The starting design is an antibody Fv modelled against a HIT family protein from the Terrabacteria group.

Target sequence: MNDCIFCKIIKGDIPSYTVYENDDVKAFLDTNPNADGHVLVVPKTHYENLFDTPDEMLTKMIDTIKTEIYPLLKEKLHVDGLTICQNNFHGQEVKHFHIHLIPRYKQDAFKCTFDESQVHPVADTYEKLKD

Starting design: VH: EVQLVQSGAEVKKPGSSVKVSCKASGGSFSKSTISWVRQAPGQGLEWMGGIIIPFDYPNYAQKFQGRVTITADESTSTAYMELSSLRSEDTAVYYCARSSRGGIFGSILFESWGQGTLVTVSS VL: NFMLTQPHSVSESPGKTVTISCTRSSGDIGFNPVYWYQQRPGSAPTTVIYRNDQRPSGVPDRFSGSIDSSSNSASLTISGLKTEDEADYYCQSGSEENAVEVFGGGTKLTVL

Predicted complex (target, then binder):
């Protein structure tokens, strides 16, 4: 494909802890996990972000998560929940579309932290969106 | 409780090679990443590369590509770093460091450090 | 590749608070964990902060770490400064795109 690190992993040029793979999708462990079983799910075709990825591929990836990957995480790691996130543009370092699967466990301390000083009154934001 | 013990100081001539050893005890060597970081006199820390031992996969900083070779011997729990074509600016303390979690991408933590090996390159 | 930029030196009096910055030149600071190391003369580095803001066992709670996405930087803050805190401090982070690890240039902390 190209010099993208995920494309190299898909080709096998760089090793990974692969947890699932089919003709369209590869899933492997994140190297800096937020939780045990933190998985990256990638299409084997290089698309840069959500908005570049065909709907058919998105459907295949979601189906794979639902039917193959999450059941594996639940069976082997006894996960209590699953946080799914996907970054586009700002916040996306590797420009190869990927979905994070972050297992949740009861009593975990997982929290999303935001800079509340940059959040404005909701009514003000709503007015901008209406126009 | 992971301990890393490095080979002793070396004095080398320009153009030669040096091979520094790093023996690990405690923890699981076979599931580790061993990295090499150097520090020239009065200077900061500089990552040279490392080896992801489960995959036998070395990764090198671009600056050292072609001059550095990093290997591991699981039977002796020892990693090695060999630097060739030595120059006077390669005079530094060379550290090994161990990561219990390490992969091919993202930041890795250098959890335990060896004592350092002084390599002096002079004519 | 990217760089991590730290001030060359900082100084402060015992009992006061110091903050050491670590600015990433490219890529998002928030998606690559930042680690902080303390190095005393003649010794190997030791970890004082991992994963941006976590303290290893044995590190005093007066050491703290933080991330500021707007400035693309990390910070190490040492409150209640003691003379034993005098050392060199390095931030370190990596990149998924290039599979590299990078140290900041280091900051010499002097406790006056």
């Amino acid at each position: 494909m190209n010099d993208c690190i995920f494309c190299k992993i898909i080709k096998g040029d760089i090793p990974s802890y692969t947890v699932y793979e089919n003709d369209d999708v590869k899933a492997f462990l994140d190297t800096n996990p937020n939780a045990d079983g933190h998985v990256l799910v990638v299409p084997k075709t290089h698309y840069e972000n959500l908005f570049d990825t065909p709907d058919e591929m998105l459907t295949k990836m979601i189906d794979t998560i639902k039917t193959e990957i999450y059941p594996l995480l639940k069976e082997k790691l006894h996960v209590d929940g699953l946080t799914i996130c996907q970054n586009n543009f700002h916040g996306q370092e590797v420009k190869h579309f990927h979905i994070h699967l972050i297992p949740r466990y009861k009593q975990d301390a997982f929290k999303c932290t935001f800079d509340e000083s940059q959040v404005h009154p909701v009514a003000d934001t709503y007015e901008k969106l209406k126009d | 409780e992971v301990q890393l013990v490095q080979s002793g100081a070396e004095v080398k001539k320009p153009g030669s090679s040096v091979k520094v050893s790093c023996k690990a005890s405690g923890g699981s060597f076979s599931k580790s990443t061993i990295s090499w970081v150097r520090q020239a006199p009065g200077q900061g820390l500089e990552w040279m590369g490392g080896i992801i031992i489960p995959f036998d996969y070395p990764n090198y900083a671009q600056k050292f590509q072609g001059r550095v070779t990093i290997t591991a011997d699981e039977s002796t729990s020892t990693a090695y770093m060999e630097l060739s074509s030595l120059r006077s600016e390669d005079t530094a303390v060379y550290y090994c460091a161990r990561s219990s979690r390490g992969g091919i991408f993202g930041s890795i933590l250098f959890e335990s450090w060896g004592q350092g090996t002084l390599v002096t390159v002079s004519s | 590749n990217f760089m991590l930029t730290q001030p060359h030196s900082v100084s402060e009096s015992p009992g006061k608070t110091v903050t050491i910055s670590c600015t990433r030149s490219s890529g998002d600071i928030g998606f690559n964990p930042v680690y902080w190391y303390q190095q005393r003369p003649g010794s190997a580095p030791t970890t004082v902060i991992y994963r941006n803001d976590q303290r290893p066992s044995g590190v005093p709670d007066r050491f703290s770490g933080s991330i500021d996405s707007s400035s693309n930087s990390a910070s190490l803050t040492i409150s209640g400064l003691k003379t034993e805190d005098e050392a060199d401090y390095y931030c370190q982070s990596g990149s998924e795109e290039n599979a590299v690890e990078v140290f900041g240039g280091g900051t010499k902390l002097t406790v006056l």

Numbering runs sequentially along each chain, not by an antibody scheme. Structures and outcomes are computed rather than measured, with each effect coming from a comparison of predicted interfaces.

The heavy chain covers a mostly nonpolar surface. In CDR-H2, heavy-chain F55 lies across target P15, S16 and Y17, with heavy-chain Y57 also on that proline. In CDR-H3, heavy-chain I104 and F105 share a patch made of target I5, I9, I14, P15, F28 and T31. The light chain meets target N32 and the target loop from G91 to V94, where light-chain N32, S95 and the backbone of E96 hydrogen-bond to target E93. Each candidate is made from the working design, meaning the best so far, and compared with it.

The first candidate combines heavy-chain F55T, Y57M and F105Y with light-chain E96R, and is predicted to bind much more weakly. The original aromatics cover target P15 to Y17 and the patch around target I5, while the glutamate sits against target E93 and V94. The new residues cannot be placed reliably. Lost aromatic packing is a plausible cause, but no single swap can be blamed.

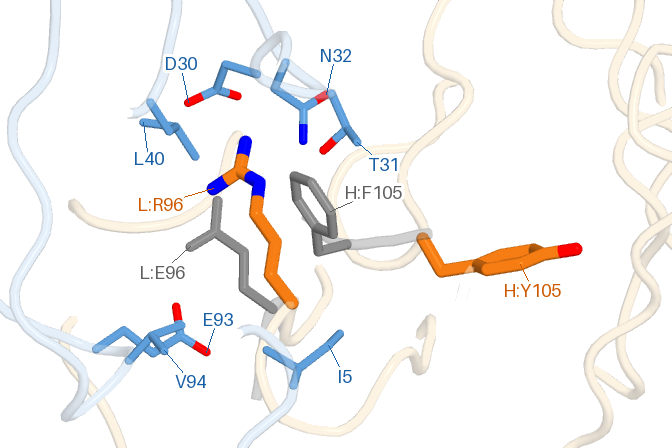
Heavy-chain F105Y and light-chain E96R are overlaid on the earlier pose near target I5, T31 and E93, with old side chains gray, new ones orange and target residues blue. Throughout, dashed lines are the polar contacts of just the one model drawn; only those that persist from model to model count as bonds in the text.

Heavy-chain F55Y and Y57L with light-chain E96I and E97L give a large predicted loss. These swaps alter both the rings on target P15 and the acidic pair near target E93. No dependable binding arrangement emerges, so the contacts cannot show which change matters.

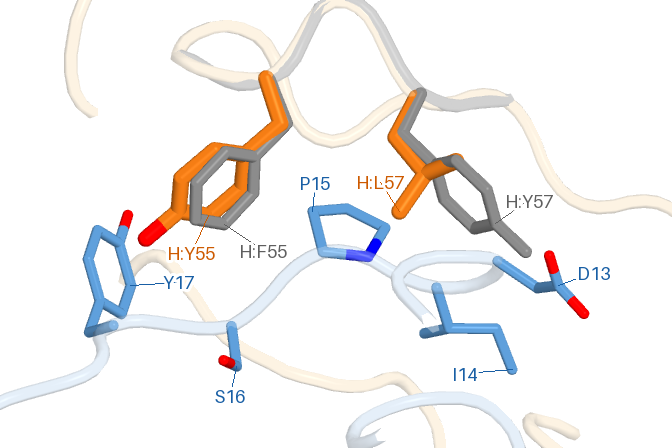
Heavy-chain F55Y and Y57L are superimposed on the earlier pose beside target P15, S16 and Y17.

Heavy-chain F105I alone is predicted to be tolerated, with about the same binding. The phenylalanine reaches target I5, I9, F28 and T31, whereas isoleucine settles against target F6. This greasy region seems to accept more than one hydrophobic shape. The working design keeps its phenylalanine.

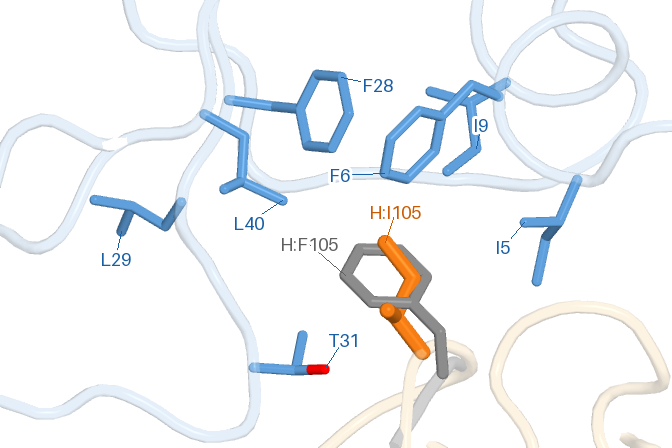
Heavy-chain F105I is shown among target I5, F6, I9, F28 and T31.

Light-chain N32R by itself is predicted to be severely damaging. The asparagine hydrogen-bonds to target E93, and with arginine the complex has no trustworthy geometry. A positive charge near a glutamate looks attractive, but the longer side chain may be hard to accommodate in the starting interface.

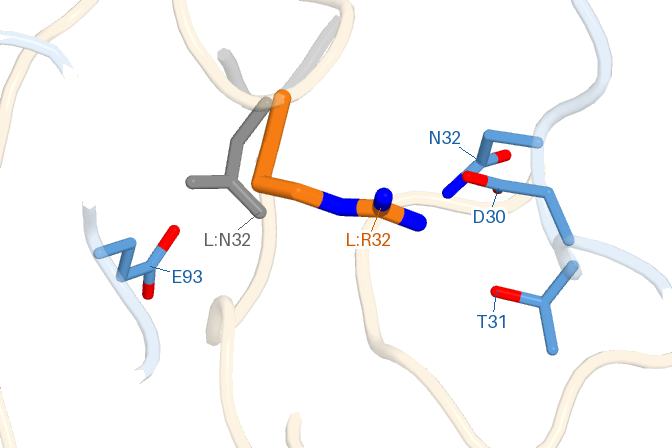
Light-chain N32R is overlaid on the earlier pose near target D30, N32 and E93.

With heavy-chain F105S and light-chain Y35R, S95Y and E97V, the design is predicted to bind far more weakly. The swaps remove the ring from the target I5 patch and the serine that bonds to target E93, while light-chain Y35 and E97 have little or no contact to lose. The new arrangement is uncertain, though a small polar serine probably covers that nonpolar patch poorly.

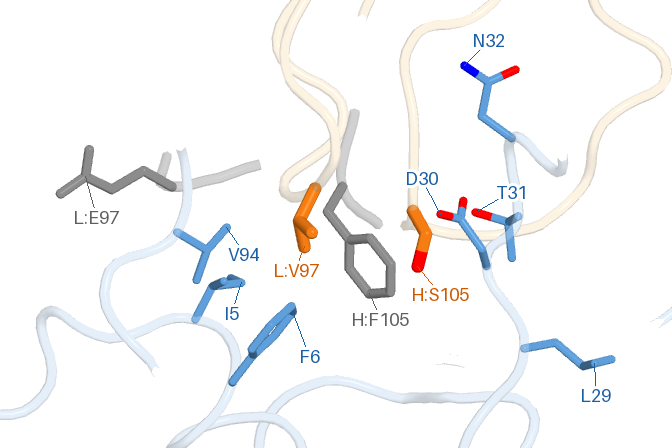
Heavy-chain F105S and light-chain E97V appear with target I5, F6, T31 and V94.

Heavy-chain G103S plus light-chain F31N, Y35F and R51F brings a steep predicted loss. Of the four original residues, only light-chain F31 makes firm contact, lying on target G91. A glycine leaves room for a ring to approach the backbone, so losing that fit may matter, but this candidate cannot be positioned well enough to tell.

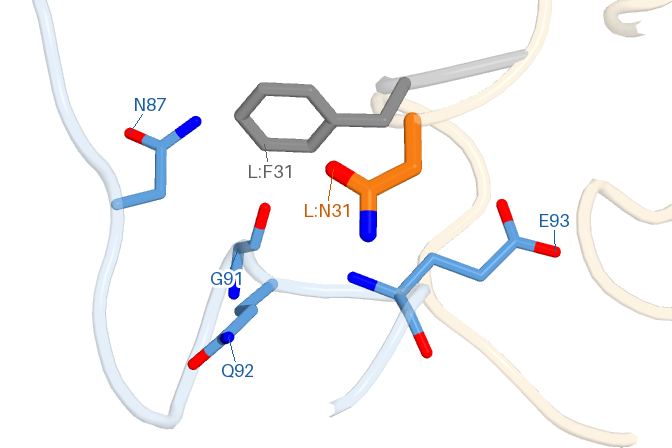
Light-chain F31N is laid onto the earlier pose beside target G91, Q92 and E93.

Heavy-chain I52D, P54Y and R101Q together with light-chain N32R produce a predicted gain. Heavy-chain Y54 rests against target Y17, which the proline only grazes, and heavy-chain D52 comes just within reach of the same residue. Heavy-chain Q101 trades a marginal contact with target P33 for a hydrogen bond to target N32. Light-chain R32 loses the asparagine's bond to target E93, although light-chain E96 now packs there. Since the arginine alone is predicted to be damaging, the heavy-chain swaps probably compensate for it or help it fit. All four enter the working design.

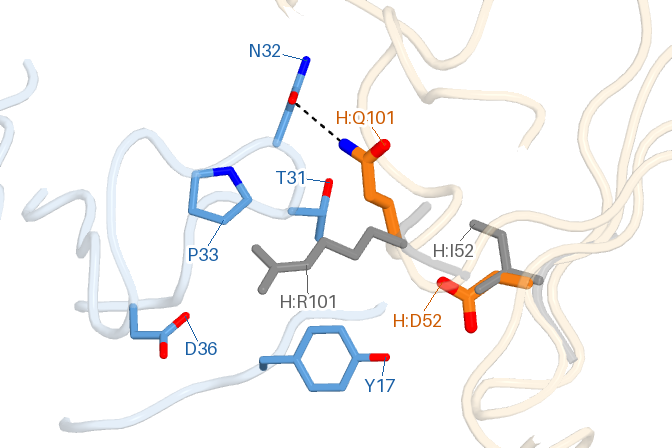
Heavy-chain R101Q and I52D are shown with target Y17, T31, N32 and P33.

Light-chain D28L, in CDR-L1, is predicted to be advantageous. The aspartate only brushes target H90, whereas leucine lays a nonpolar surface against it. Hydrogen bonds also appear farther away, from heavy-chain D52 to target Y17 and from heavy-chain Q101 and G102 to target T31, so the benefit may partly reflect how the whole Fv settles. The leucine is carried forward.

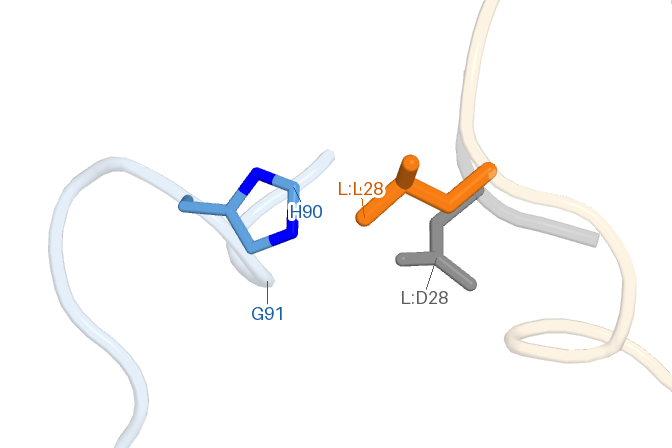
Light-chain D28L sits beside target H90 and G91.

The candidate with heavy-chain Q101T and F105T and light-chain S95K is predicted to bind more weakly. Heavy-chain F105 by now touches target I5, F6, I9, F28, T31 and L40, and threonine offers only a hydrogen bond to target T31 in return. The shorter heavy-chain T101 loses the bond to that residue's backbone, while light-chain position 95 stays at the fringe of target E93. Lost hydrophobic burial is a likely contributor.

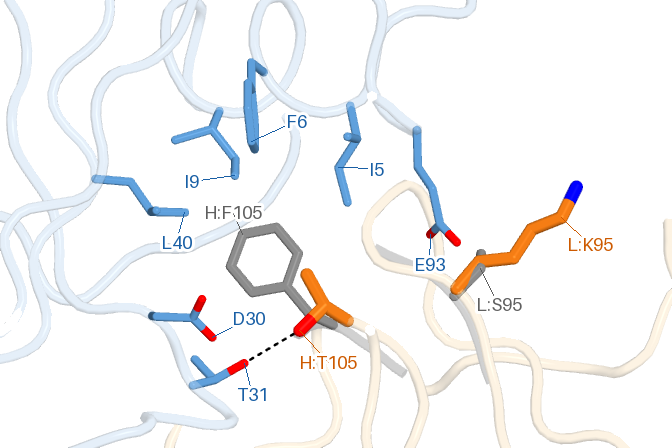
Heavy-chain F105T and light-chain S95K are drawn with target I5, F6, T31 and E93.

Light-chain E97Q leaves predicted binding essentially unchanged. Both side chains lie against target E93, and glutamine adds a hydrogen bond to its backbone. Neither that bond nor removing the charge yields a clear benefit, so the glutamate stays.

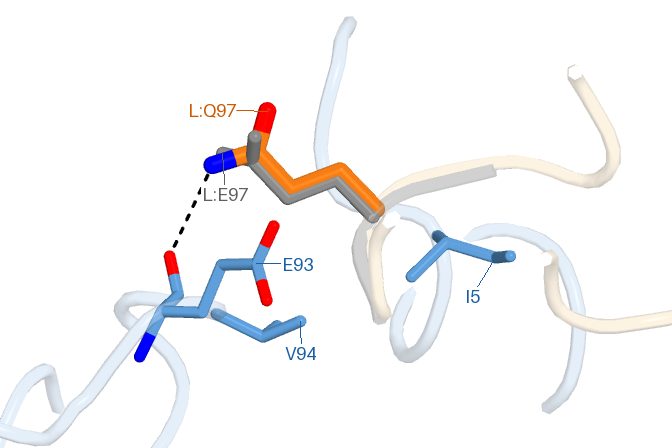
Light-chain E97Q is shown near target I5, E93 and V94.

Combining heavy-chain Y54L with light-chain L28A and E96L is predicted to be very damaging. Heavy-chain L54 still meets target Y17, but light-chain A28 falls short of target H90. Light-chain L96 contacts target I5 and V94 while giving up hydrogen bonds to target E93 and H98. Light-chain R32 gains a salt bridge to target E93, yet several heavy-chain contacts with target Y17 and T31 disappear. The cost cannot be assigned to one swap.

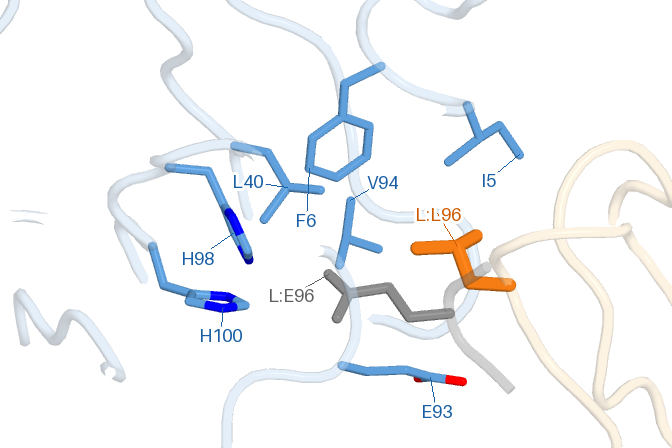
Light-chain E96L appears among target I5, F6, E93, V94 and H98.

Light-chain A99L, in CDR-L3, gives a predicted loss. Alanine has no stable contact, and leucine reaches target I5. However, heavy-chain I104 exchanges target T31 for I14, and heavy-chain D52 and G102 lose their hydrogen bonds. In this setting, the added bulk may disturb the heavy chain more than the new contact repays.

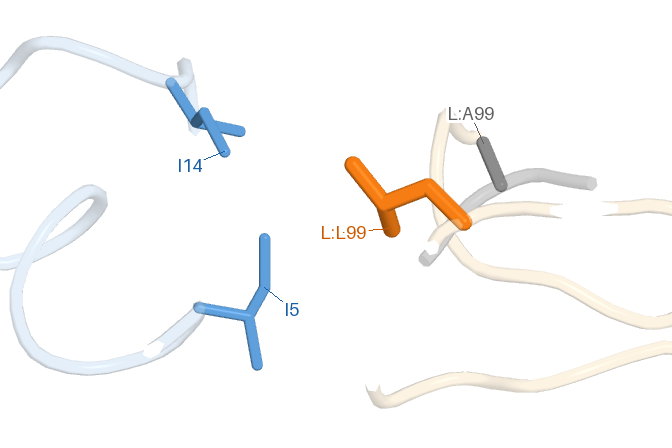
Light-chain A99L is drawn beside target I5 and I14.

With heavy-chain S107G, the Fv is predicted to bind more weakly. The serine's backbone hydrogen-bonds to target N32, which glycine hardly reaches. Heavy-chain Q101 switches from target T31 to N32, and bonds to target Y17 and H98 are lost. Glycine could make the same backbone bond, so its extra flexibility in CDR-H3 may be the problem.

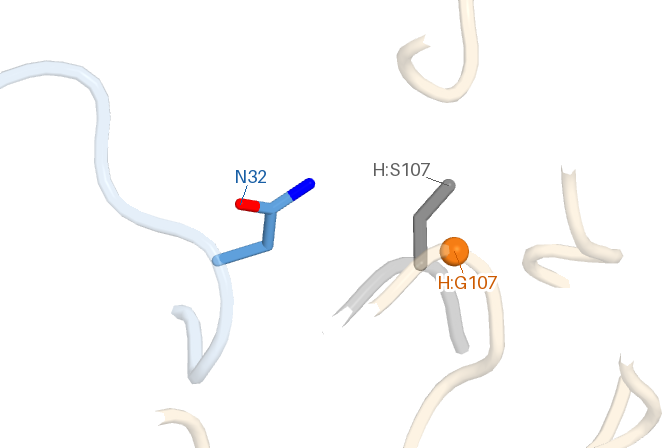
Heavy-chain S107G is shown next to target N32.

Heavy-chain S107T with light-chain R51S and E96T is predicted to be damaging. Heavy-chain T107 preserves the backbone bond to target N32, and light-chain T96 bonds to target E93, though no longer to H98. Light-chain S51 lacks the arginine's hydrogen bonds to target N32 and the P33 backbone. That lost reach may contribute, along with broken heavy-chain bonds to target Y17 and T31.

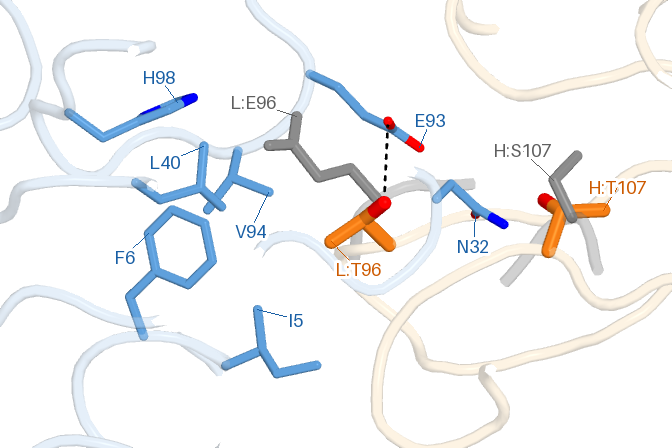
Light-chain E96T and heavy-chain S107T appear with target N32, E93, V94 and H98.

Heavy-chain Y54L and light-chain R32F, P33S and E97R lead to a large predicted loss. In the working design, light-chain R32 forms a salt bridge with target D30, and the other three residues lie against target Y17, N32 and E93, respectively. Phenylalanine cannot preserve the charge pairing, but the new complex is too uncertain to establish a cause.

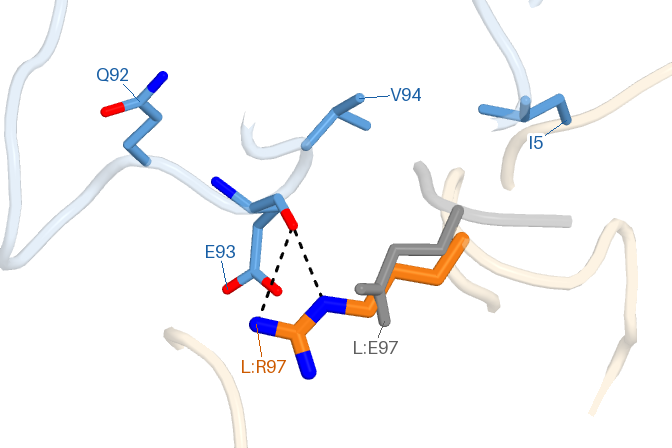
Light-chain E97R is drawn with target I5, Q92, E93 and V94.

The candidate carrying light-chain L28D, E96Y and A99L is predicted to bind more tightly. Light-chain E96 makes hydrogen bonds but holds a negative charge close to target D30 and E93. Tyrosine removes that charge and spreads over target I5, F6 and V94, while light-chain L99 covers target I5 and I14. Light-chain R32 pairs with target E93, and light-chain F31 gains target Q92. Against this, the restored aspartate gives up most contact with target H90, and some heavy-chain contacts with target Y17 and T31 go. Because A99L alone is a predicted loss and leucine is earlier favored at position 28, the tyrosine is the likeliest driver, though it is never tested alone. All three swaps are kept.

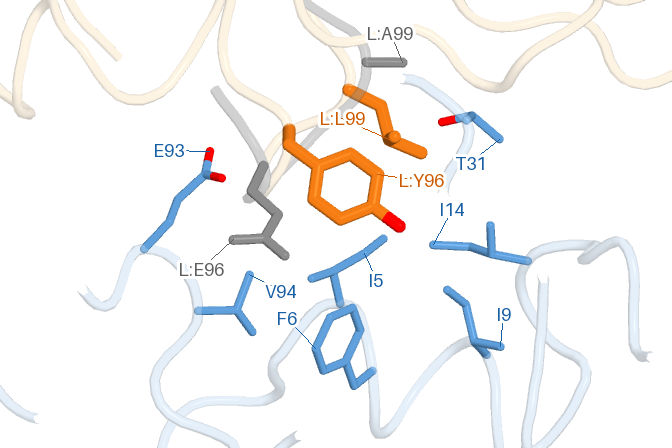
Light-chain E96Y and A99L are shown among target I5, F6, I14, E93 and V94.

Heavy-chain G103L with light-chain R32Y and R51K is predicted to bind far more weakly. The glycine skims target T31, while the arginines supply the salt bridge to target E93 and a hydrogen bond to target N32. None of the replacements holds a steady contact. The Fv shifts, taking light-chain P33 off target N32 and light-chain Y96 off target I5 and F6. Lysine retains the charge at position 51, so arginine's reach and bonding geometry may matter, although the other swaps could be responsible.

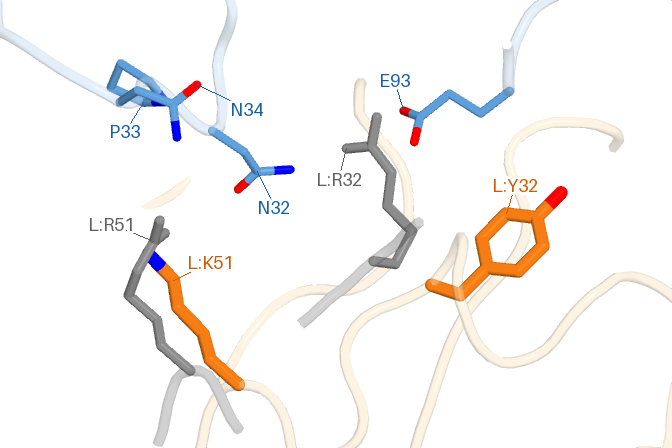
Light-chain R32Y and R51K appear near target N32, P33, N34 and E93.

The best design overall carries heavy-chain I52D, P54Y and R101Q with light-chain N32R, E96Y and A99L. It is predicted to bind much more tightly than the start, with moderate confidence in the modelled interface.

Final design: VH: EVQLVQSGAEVKKPGSSVKVSCKASGGSFSKSTISWVRQAPGQGLEWMGGIDIYFDYPNYAQKFQGRVTITADESTSTAYMELSSLRSEDTAVYYCARSSQGGIFGSILFESWGQGTLVTVSS VL: NFMLTQPHSVSESPGKTVTISCTRSSGDIGFRPVYWYQQRPGSAPTTVIYRNDQRPSGVPDRFSGSIDSSSNSASLTISGLKTEDEADYYCQSGSYENLVEVFGGGTKLTVL

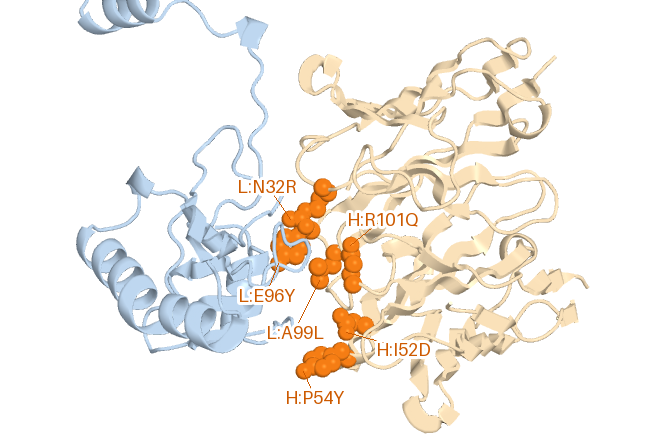
The whole final complex is shown with the target pale blue, the binder pale orange and side chains that differ from the start as orange spheres.

For this target, the predictions favor broad hydrophobic coverage with a few polar anchors. Aromatics at heavy-chain 54, 55 and 57 cover target P15 to Y17. The surface around target I5, F6 and I14 suits light-chain Y96 together with L99, with light-chain E97 bonding to the target I5 backbone. Heavy-chain 105 accepts phenylalanine or isoleucine in the starting design, though it is not among the main final contacts. The polar side favors light-chain R32 against target E93 and light-chain R51 and P33 at target N32, while the light-chain F31 ring lies along target G91 to E93.

The predictions argue against glycine at heavy-chain 107 and, with less certainty because the swaps come in groups, against small polar residues at heavy-chain 105, stripping the CDR-H2 rings or replacing either light-chain arginine. They also favor judging swaps in context, since light-chain N32R and A99L each give a predicted loss alone, yet both belong to the best design.